Side-chain swaps in a nanobody against serine/threonine kinase 19

The target is serine/threonine kinase 19 from Gnathostomata: MSRKRHRMVPETLGLKRRRERGPVHADPLRGESGSARAALAELVQLFPRGLFEDALPPIVLRSQVYSLVPDRTAADRQLRELQEQGEIRVVQLGFDLDAHGIIFTEDYRTRVLKACDGRPCVVAVQKFLTSVLPTCGDLSFQQDQMMKTFGFRDSEITQLVNAGVLTVRDAGSWWLAVPGAGRFIKYFVKGRQAVLGMVRRAKYRELHLSELLGRRAPAAVRLGLAYHVHDLIGAQLVDCISTTSGTLLRLPET

The starting nanobody, numbered sequentially along its chain, is: DVQLVESGGGLVQPGGSLRLSCAASGFTSSLPSMGWFRQAPGKEREFIGAINLILETAFYAVSVKGRFTISRDNSKNTLYLQMNSLRPEDTAVYYCAAAGRSSSRTGLYSYWGQGTLVTVSS

Structure prediction before any mutation:
Amino acid sequence: MSRKRHRMVPETLGLKRRRERGPVHADPLRGESGSARAALAELVQLFPRGLFEDALPPIVLRSQVYSLVPDRTAADRQLRELQEQGEIRVVQLGFDLDAHGIIFTEDYRTRVLKACDGRPCVVAVQKFLTSVLPTCGDLSFQQDQMMKTFGFRDSEITQLVNAGVLTVRDAGSWWLAVPGAGRFIKYFVKGRQAVLGMVRRAKYRELHLSELLGRRAPAAVRLGLAYHVHDLIGAQLVDCISTTSGTLLRLPET
Amino acid sequence: DVQLVESGGGLVQPGGSLRLSCAASGFTSSLPSMGWFRQAPGKEREFIGAINLILETAFYAVSVKGRFTISRDNSKNTLYLQMNSLRPEDTAVYYCAAAGRSSSRTGLYSYWGQGTLVTVSS
Repeated sequence: MSRKRHRMVPETLGLKRRRERGPVHADPLRGESGSARAALAELVQLFPRGLFEDALPPIVLRSQVYSLVPDRTAADRQLRELQEQGEIRVVQLGFDLDAHGIIFTEDYRTRVLKACDGRPCVVAVQKFLTSVLPTCGDLSFQQDQMMKTFGFRDSEITQLVNAGVLTVRDAGSWWLAVPGAGRFIKYFVKGRQAVLGMVRRAKYRELHLSELLGRRAPAAVRLGLAYHVHDLIGAQLVDCISTTSGTLLRLPET
Repeated sequence: DVQLVESGGGLVQPGGSLRLSCAASGFTSSLPSMGWFRQAPGKEREFIGAINLILETAFYAVSVKGRFTISRDNSKNTLYLQMNSLRPEDTAVYYCAAAGRSSSRTGLYSYWGQGTLVTVSS
């Protein structure tokens, strides 16, 4: 067609309408957030729950989303929409400023409650999960926000920090955090470097993707090879090169 | 010149199954991703699912997960959509789409087929 109908206007190209003319309302598919949500749901399955005895919510890295969704700008917009809708939480992982973990909100709530069960902090944590989490999607919180807006006392904030729900950002401010994520962060940092090393040591500093994924994971790769491959590709720490025999991973030029 | 051609649409009863094909031609190299979309009359286009061809990972919209499956025939450059347990609300024109190499700025996919009509009706 020219399809008669005028087309399938590739509104995925995102031209005009969005910026201007009158959205009629609502648009459930604004959302091509459907593709980011679907990608997140798939990526959650790579998280090694058994390694952490189900104590952690599945953590997906923002970089891993980019490995599946071909347009980073669209992915970021879709992730922001999901965050604004309260469906996901974004947390700062702490090992660099761009390290963001993505967690489905219900998984966060469930695991955080389980982690503080039977501990003195449970009351402060429950207050946070019921008063703050549903109404605020921010990565960090200020003292006035916690005390005046949400009604927390200093002792309650201290209990949230001791529980690992908050970590100190600056005087009078805190990052949202995941209780018990320290082991995950340690394994991730070591595993990322180990998988990069596998590519670096390969002949010509190239390695077929299928060959890499078929190897037994080195001891340092506790999260699994697939978890790190999605991260490396999405973070652009490796280049993907299509060949007639499959995909090669190669270190980018420095 | 990349072209995508869908086939396999038709009329089917609720609870039935249908398999759509998307033949891709004109490639000089592999594409990073292909996907399926649908558009019902009077509604906006809906993402159904996609496969990342580099990582060979498929992912699906919640509305179809568990009922629809995306697969690929590596030797034929053909993408499939197996649709099971079809419902009247699955009635739509189904489009195959592919991501371009250098056009990933504002849209998800640069290449689109003409669509194939699926009608689910008793």

Every structure and every change in binding here is computed, not measured.

Round 1. Is the p.Phe59Trp variant of the nanobody worth synthesizing if the goal is tighter binding?

Result: No, it is predicted to bind far worse. In the parent, meaning the best design so far, Phe59 of the CDR2 loop rests against target Ala38, Ala39, Glu42 and Leu68. Small alanines on a helix leave a surface that a flat ring can cover. With tryptophan, the nanobody has no reliable placement on the target, which suggests that the double ring is too large for this spot.

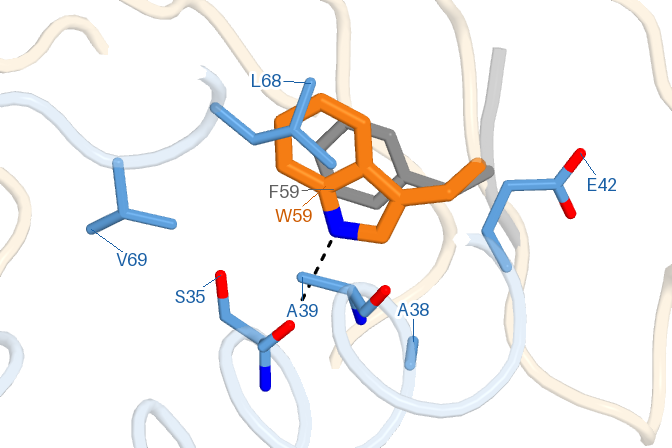
Binder p.Phe59Trp is shown near target Ala38, Ala39, Glu42 and Leu68, with the old side chain gray, the new one orange and target residues blue. Each close-up shows one of several predicted models, with close polar atoms joined by dashes; the description keeps to bonds found in a majority of the models.

Round 2. What is p.Phe59Lys likely to do to binding?

Result: Likely diminish it greatly, according to the prediction. Lysine replaces the ring with a flexible, charged chain, and no dependable complex emerges. Target Glu42 might look like a salt-bridge partner, but the ring's other neighbours are nonpolar, and burying a charge among them is probably costly.

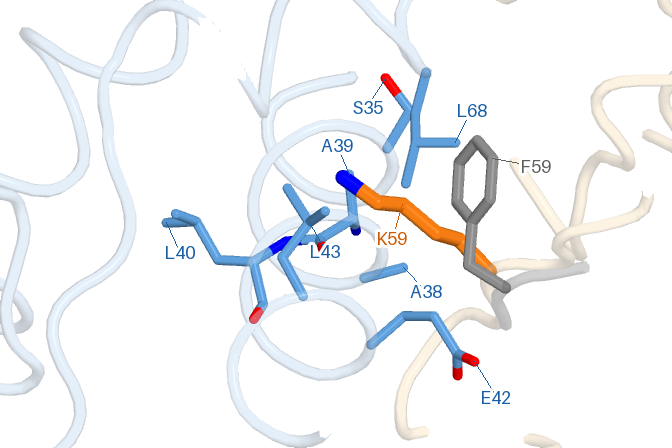
Binder p.Phe59Lys is overlaid on the parent's pose near target Ala38, Ala39, Glu42 and Leu68.

Round 3. Is p.Phe59Met an upgrade?

Result: No, a large predicted downgrade. Methionine keeps the position nonpolar, yet the binding mode becomes uncertain. Hydrophobicity alone therefore seems insufficient: covering the two target alanines and Leu68 may take the flat, rigid shape of a six-membered ring.

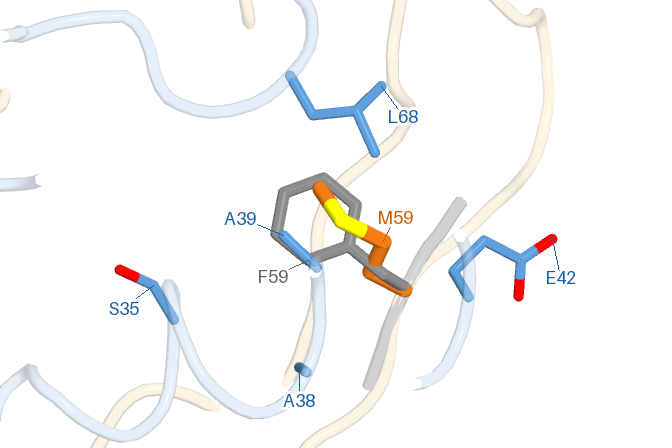
Binder p.Phe59Met is overlaid on the parent's pose beside target Ser35, Ala38, Ala39, Glu42 and Leu68.

Round 4. Do p.Ser30Lys, p.Ala58Leu and p.Gly107Ala together compromise binding?

Result: Yes, predicted binding is severely compromised. In the parent, Ser30 of CDR1 hydrogen-bonds to target Ser242, Ala58 of CDR2 grazes target Glu42, and Gly107 of CDR3 brushes target Asp71. All three swaps add bulk near the target, and the variant cannot be placed with confidence. Crowding is plausible, but no single swap can be blamed.

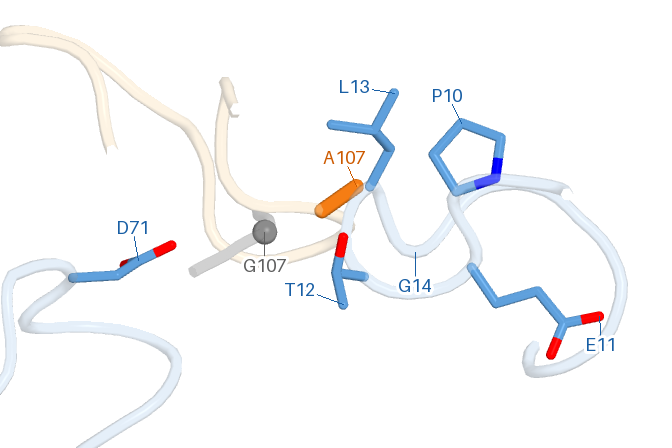
Binder p.Gly107Ala is overlaid on the parent's pose near target Pro10 through Gly14 and Asp71.

Round 5. Is p.Ser33Val worth making for the sake of tighter binding?

Result: No, it is expected to bind far worse. Ser33 in CDR1 sits against target Pro70. A nonpolar valine might seem a good match for a proline ring, but the variant yields no trustworthy arrangement. Serine's particular size, its hydroxyl or both may matter here.

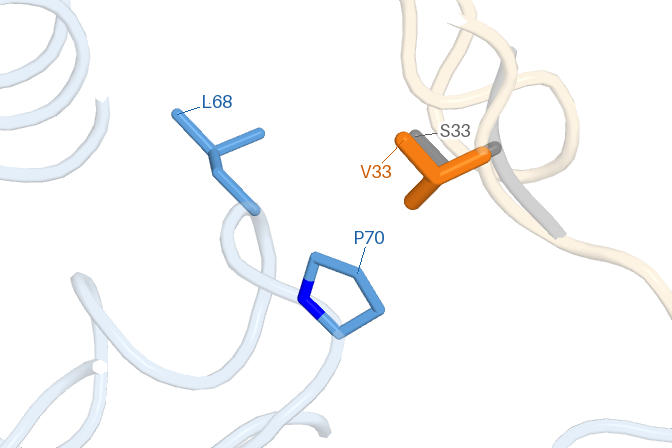
Binder p.Ser33Val is overlaid on the parent's pose beside target Leu68 and Pro70.

Round 6. What is p.Ile54Val likely to do to binding?

Result: Likely nothing, as the prediction is about the same. Ile54 in CDR2 leans on target Cys240, and valine keeps that contact while the nanobody shifts. Both side chains are branched and nonpolar, so isoleucine's extra carbon appears dispensable. The starting design remains the parent.

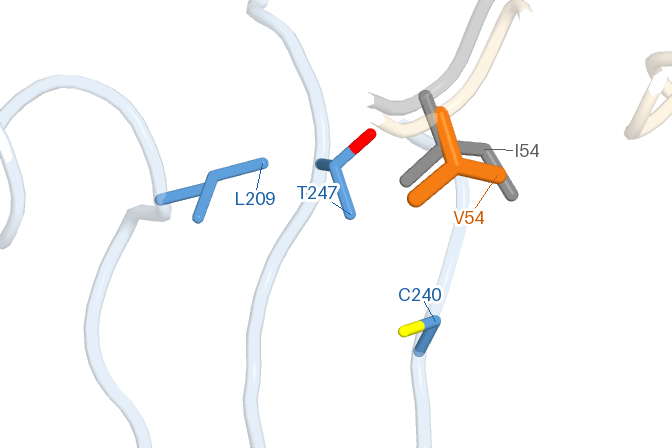
Binder p.Ile54Val is shown with target Leu209, Cys240 and Thr247.

Round 7. Is p.Ser30Arg an upgrade?

Result: Yes, a predicted upgrade. The hydrogen bond from binder Ser30 to target Ser242 disappears, and the arginine finds no lasting partner on the target. The nanobody changes position, but the contacts do not explain the gain. This variant becomes the parent.

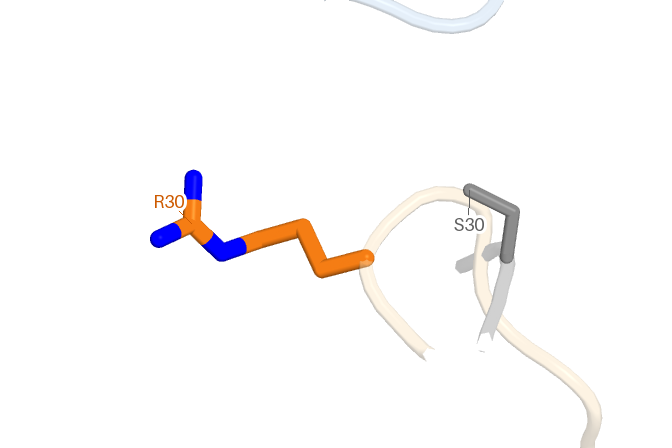
Binder p.Ser30Arg is shown with the old binder laid onto the new pose and no target residue near enough to draw.

Round 8. Does p.Ser33Gly compromise binding?

Result: Yes, modelled binding suffers badly. Glycine removes the side chain at the position that meets target Pro70, and the nanobody's placement becomes unreliable. Since valine also fails, crowding cannot be the whole story. Serine may supply a close fit while helping CDR1 hold its shape.

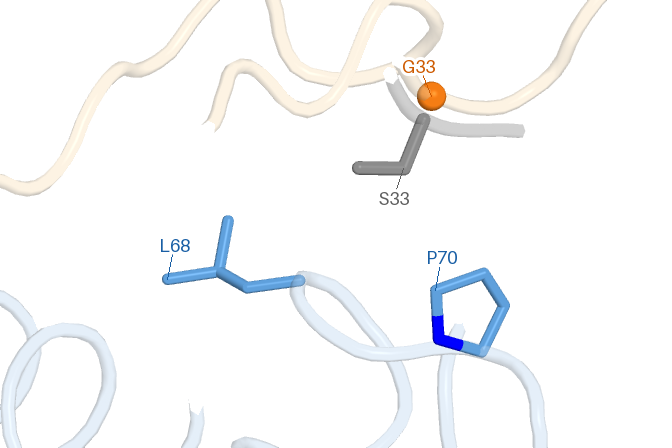
Binder p.Ser33Gly is overlaid on the parent's pose next to target Leu68 and Pro70.

Round 9. Is the p.Leu108Ser variant worth synthesizing for tighter binding?

Result: Probably not; predicted binding looks unchanged. Leu108 in CDR3 lies against target Val69, Asp71 and Ala74, whereas serine only skims target Asp27 and Asp71. The nanobody shifts, and its Ala99 takes over from its Pro32 against target Pro70. Either the leucine contributes little or the rearrangement offsets its loss. The swap is not kept.

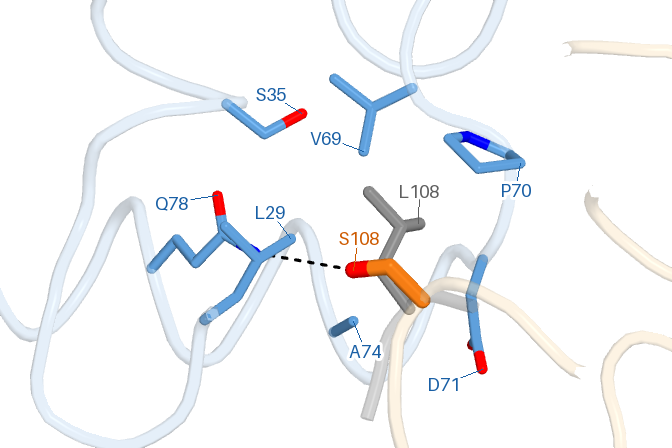
Binder p.Leu108Ser is shown with target Val69, Pro70, Asp71 and Ala74.

Round 10. What is p.Ser33Tyr likely to do to binding?

Result: It is predicted to diminish it sharply. A large aromatic ring replaces the small serine beside target Pro70, and no credible complex results. Tyrosine often stacks well on proline, but there is probably no room here. With smaller, branched and aromatic replacements all failing, the preference seems specific to serine.

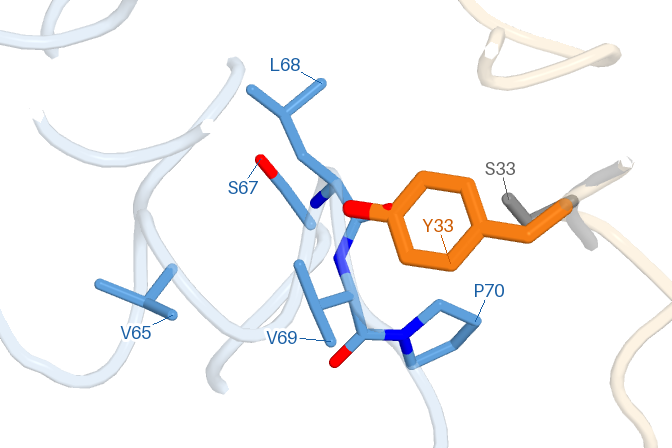
Binder p.Ser33Tyr is overlaid on the parent's pose near target Val65, Ser67, Leu68, Val69 and Pro70.

Round 11. Is p.Leu108Gly an upgrade?

Result: Yes, an upgrade in computed binding. Leucine's packing against target Val69, Asp71 and Ala74 gives way to faint contact with Pro70 and Asp71. The nanobody again shifts, with its Ala99 replacing its Pro32 on target Pro70. Serine produces that same exchange without a gain, so the exchange alone is no explanation. Glycine's backbone freedom, or its lack of any side chain, may let CDR3 settle more comfortably. The new parent carries Arg30 and Gly108.

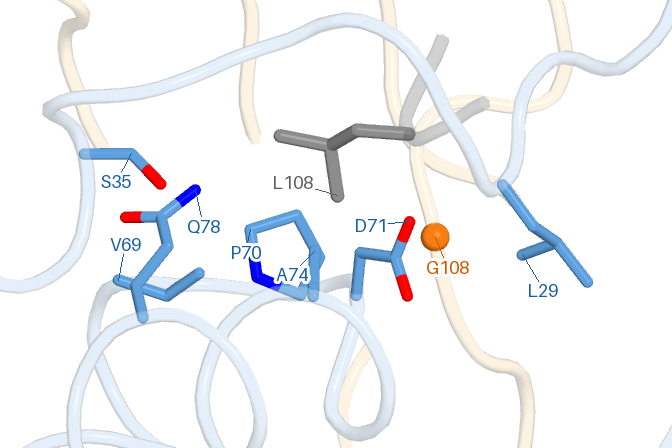
Binder p.Leu108Gly is shown with target Val69, Pro70, Asp71 and Ala74.

Round 12. Does combining p.Ile54Tyr, p.Phe59Ile and p.Arg105Asn compromise binding?

Result: Yes, the predicted loss is large. In the parent, Ile54 contacts target Cys240 and Thr247, Phe59 covers its usual patch, and Arg105 in CDR3 has no consistent target partner. The variant has no well-defined binding mode. Losing the ring at position 59 is a reasonable suspect given the earlier rounds, but the three effects cannot be separated.

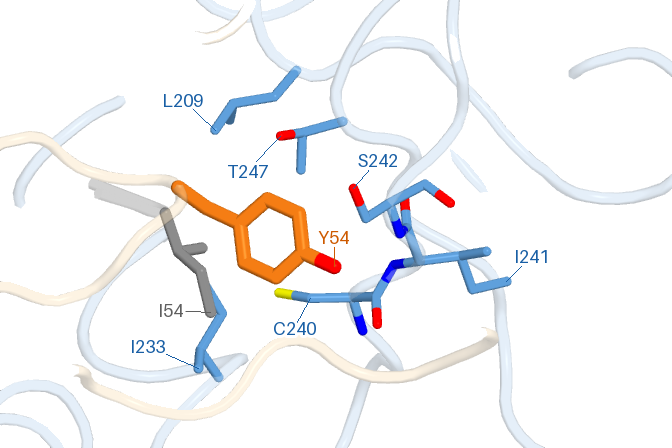
Binder p.Ile54Tyr is shown with target Leu209, Ile233, Cys240, Ser242 and Thr247.

Round 13. Is p.Tyr109Ile worth synthesizing if the aim is a tighter binder?

Result: No, it is expected to bind worse. Tyr109 in CDR3 rests on target Pro70, while isoleucine makes no persistent contact. The nanobody moves, and its Ala99 also loses Pro70. The aromatic side chain probably offers the proline a broad face that the shorter isoleucine cannot, and it may steady the surrounding loop. Tyr109 stays.

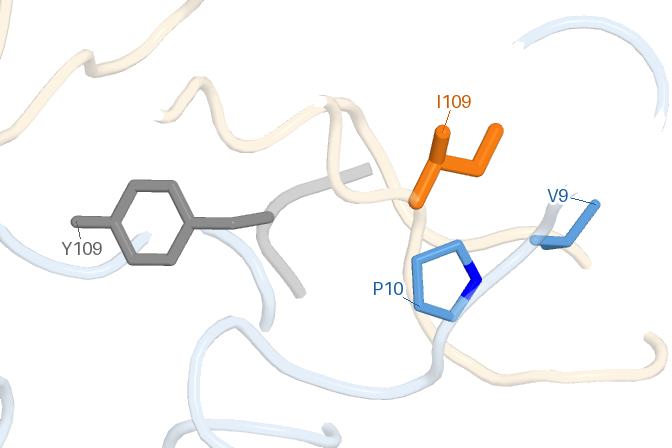
Binder p.Tyr109Ile is shown near target Val9 and Pro10, with the old binder laid onto the new pose.

Round 14. What is p.Asn52Tyr likely to do to binding?

Result: Likely diminish it, and by a wide predicted margin. Asn52 in CDR2 hydrogen-bonds to the backbone of target Ser67 and nestles against target Leu68. With tyrosine, no convincing placement is found. A bond to the backbone demands a particular distance and angle, which the short amide can meet and a long, bulky phenol presumably cannot.

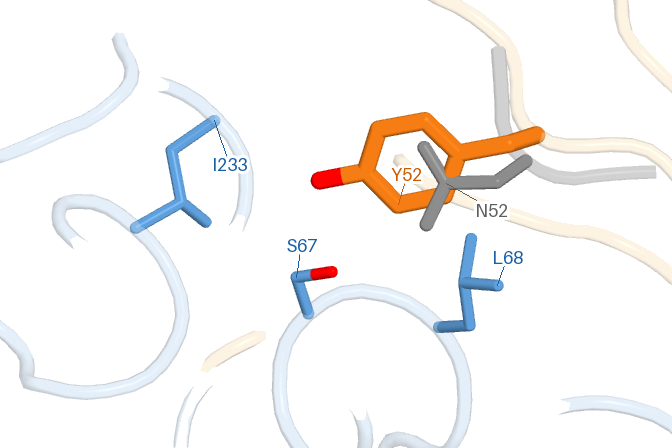
Binder p.Asn52Tyr is overlaid on the parent's pose near target Ser67, Leu68 and Ile233.

Round 15. Is the combination of p.Arg30Ser, p.Phe59Tyr and p.Thr106Gly an upgrade?

Result: Yes, a large predicted upgrade. Binder Tyr59 keeps the ring's contacts with target Ala38, Ala39, Glu42 and Leu68, and adds a hydrogen bond to the backbone of Leu68. Binder Arg30, which in this parent grazes target Ser242 and Gly246, returns to a serine that only brushes Ser242. In CDR3, Thr106 has no stable contact, while Gly106 lightly meets target Asp71. The nanobody also shifts.

The new hydrogen bond is an appealing explanation, since tyrosine adds a polar anchor without giving up the ring's fit. No variant isolates it, however, so the credit belongs to the set. All three swaps pass into the parent.

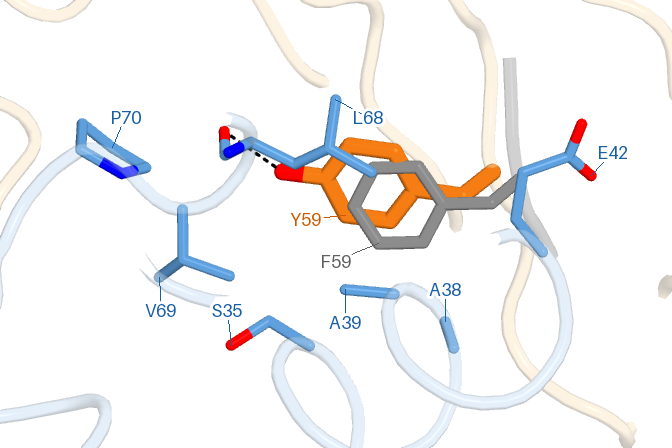
Binder p.Phe59Tyr is shown with target Ala38, Ala39, Glu42, Leu68, Val69 and Pro70.

Round 16. Does p.Tyr59Trp compromise binding?

Result: Yes, predicted binding is heavily compromised. Tryptophan still lies against target Ala38, Ala39, Glu42 and Leu68, but the hydrogen bond to the Leu68 backbone is gone and the nanobody moves. Tryptophan also loses to phenylalanine, which has no hydroxyl, so poor shape probably matters as well as the missing bond. Touching the same residues does not guarantee fitting them. The parent keeps Tyr59.

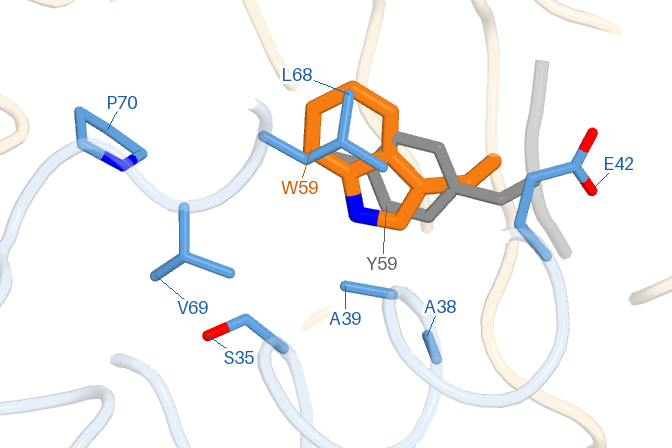
Binder p.Tyr59Trp is shown with target Ala38, Ala39, Glu42, Leu68, Val69 and Pro70.

The best design overall comes from round 15 and is predicted to bind far better than the start, with a confidently modelled interface. Because position 30 returns to serine, its net swaps are p.Phe59Tyr, p.Thr106Gly and p.Leu108Gly.

Its sequence is: DVQLVESGGGLVQPGGSLRLSCAASGFTSSLPSMGWFRQAPGKEREFIGAINLILETAYYAVSVKGRFTISRDNSKNTLYLQMNSLRPEDTAVYYCAAAGRSSSRGGGYSYWGQGTLVTVSS

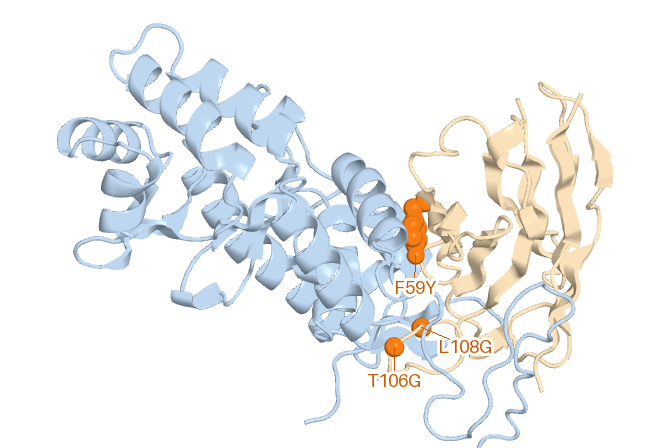
The whole final complex is shown with the target pale blue, the binder pale orange and the side chains that differ from the start as orange spheres.

The predictions favor a binder built around the target's Ser67 to Pro70 stretch and the helix bearing Ala38, Ala39 and Glu42. Binder position 59 does best with a single aromatic ring, and the top design uses tyrosine, which also bonds to the target backbone. Position 52 favors the short amide of asparagine for another backbone bond. Around target Pro70, the preferred binder residues are a small serine at 33 and an aromatic tyrosine at 109, accompanied by Ala99.

Other binder contacts in the final model are untested by swaps. Framework Phe47 meets target Gly34, Ser35 and Ala38; Leu55 meets target Ser67, His230 and Ile233; Thr57 meets target Glu42 and Leu68; and the Ser104 backbone hydrogen-bonds to target Thr73.

Elsewhere on the binder, the predictions favor glycine at 108 and accept isoleucine or valine at 54, while glycine at 106 is supported only as part of a set. They argue against tryptophan or a nonaromatic chain at 59, glycine, valine or tyrosine at 33, a bulky ring at 52, and giving up the ring at 109.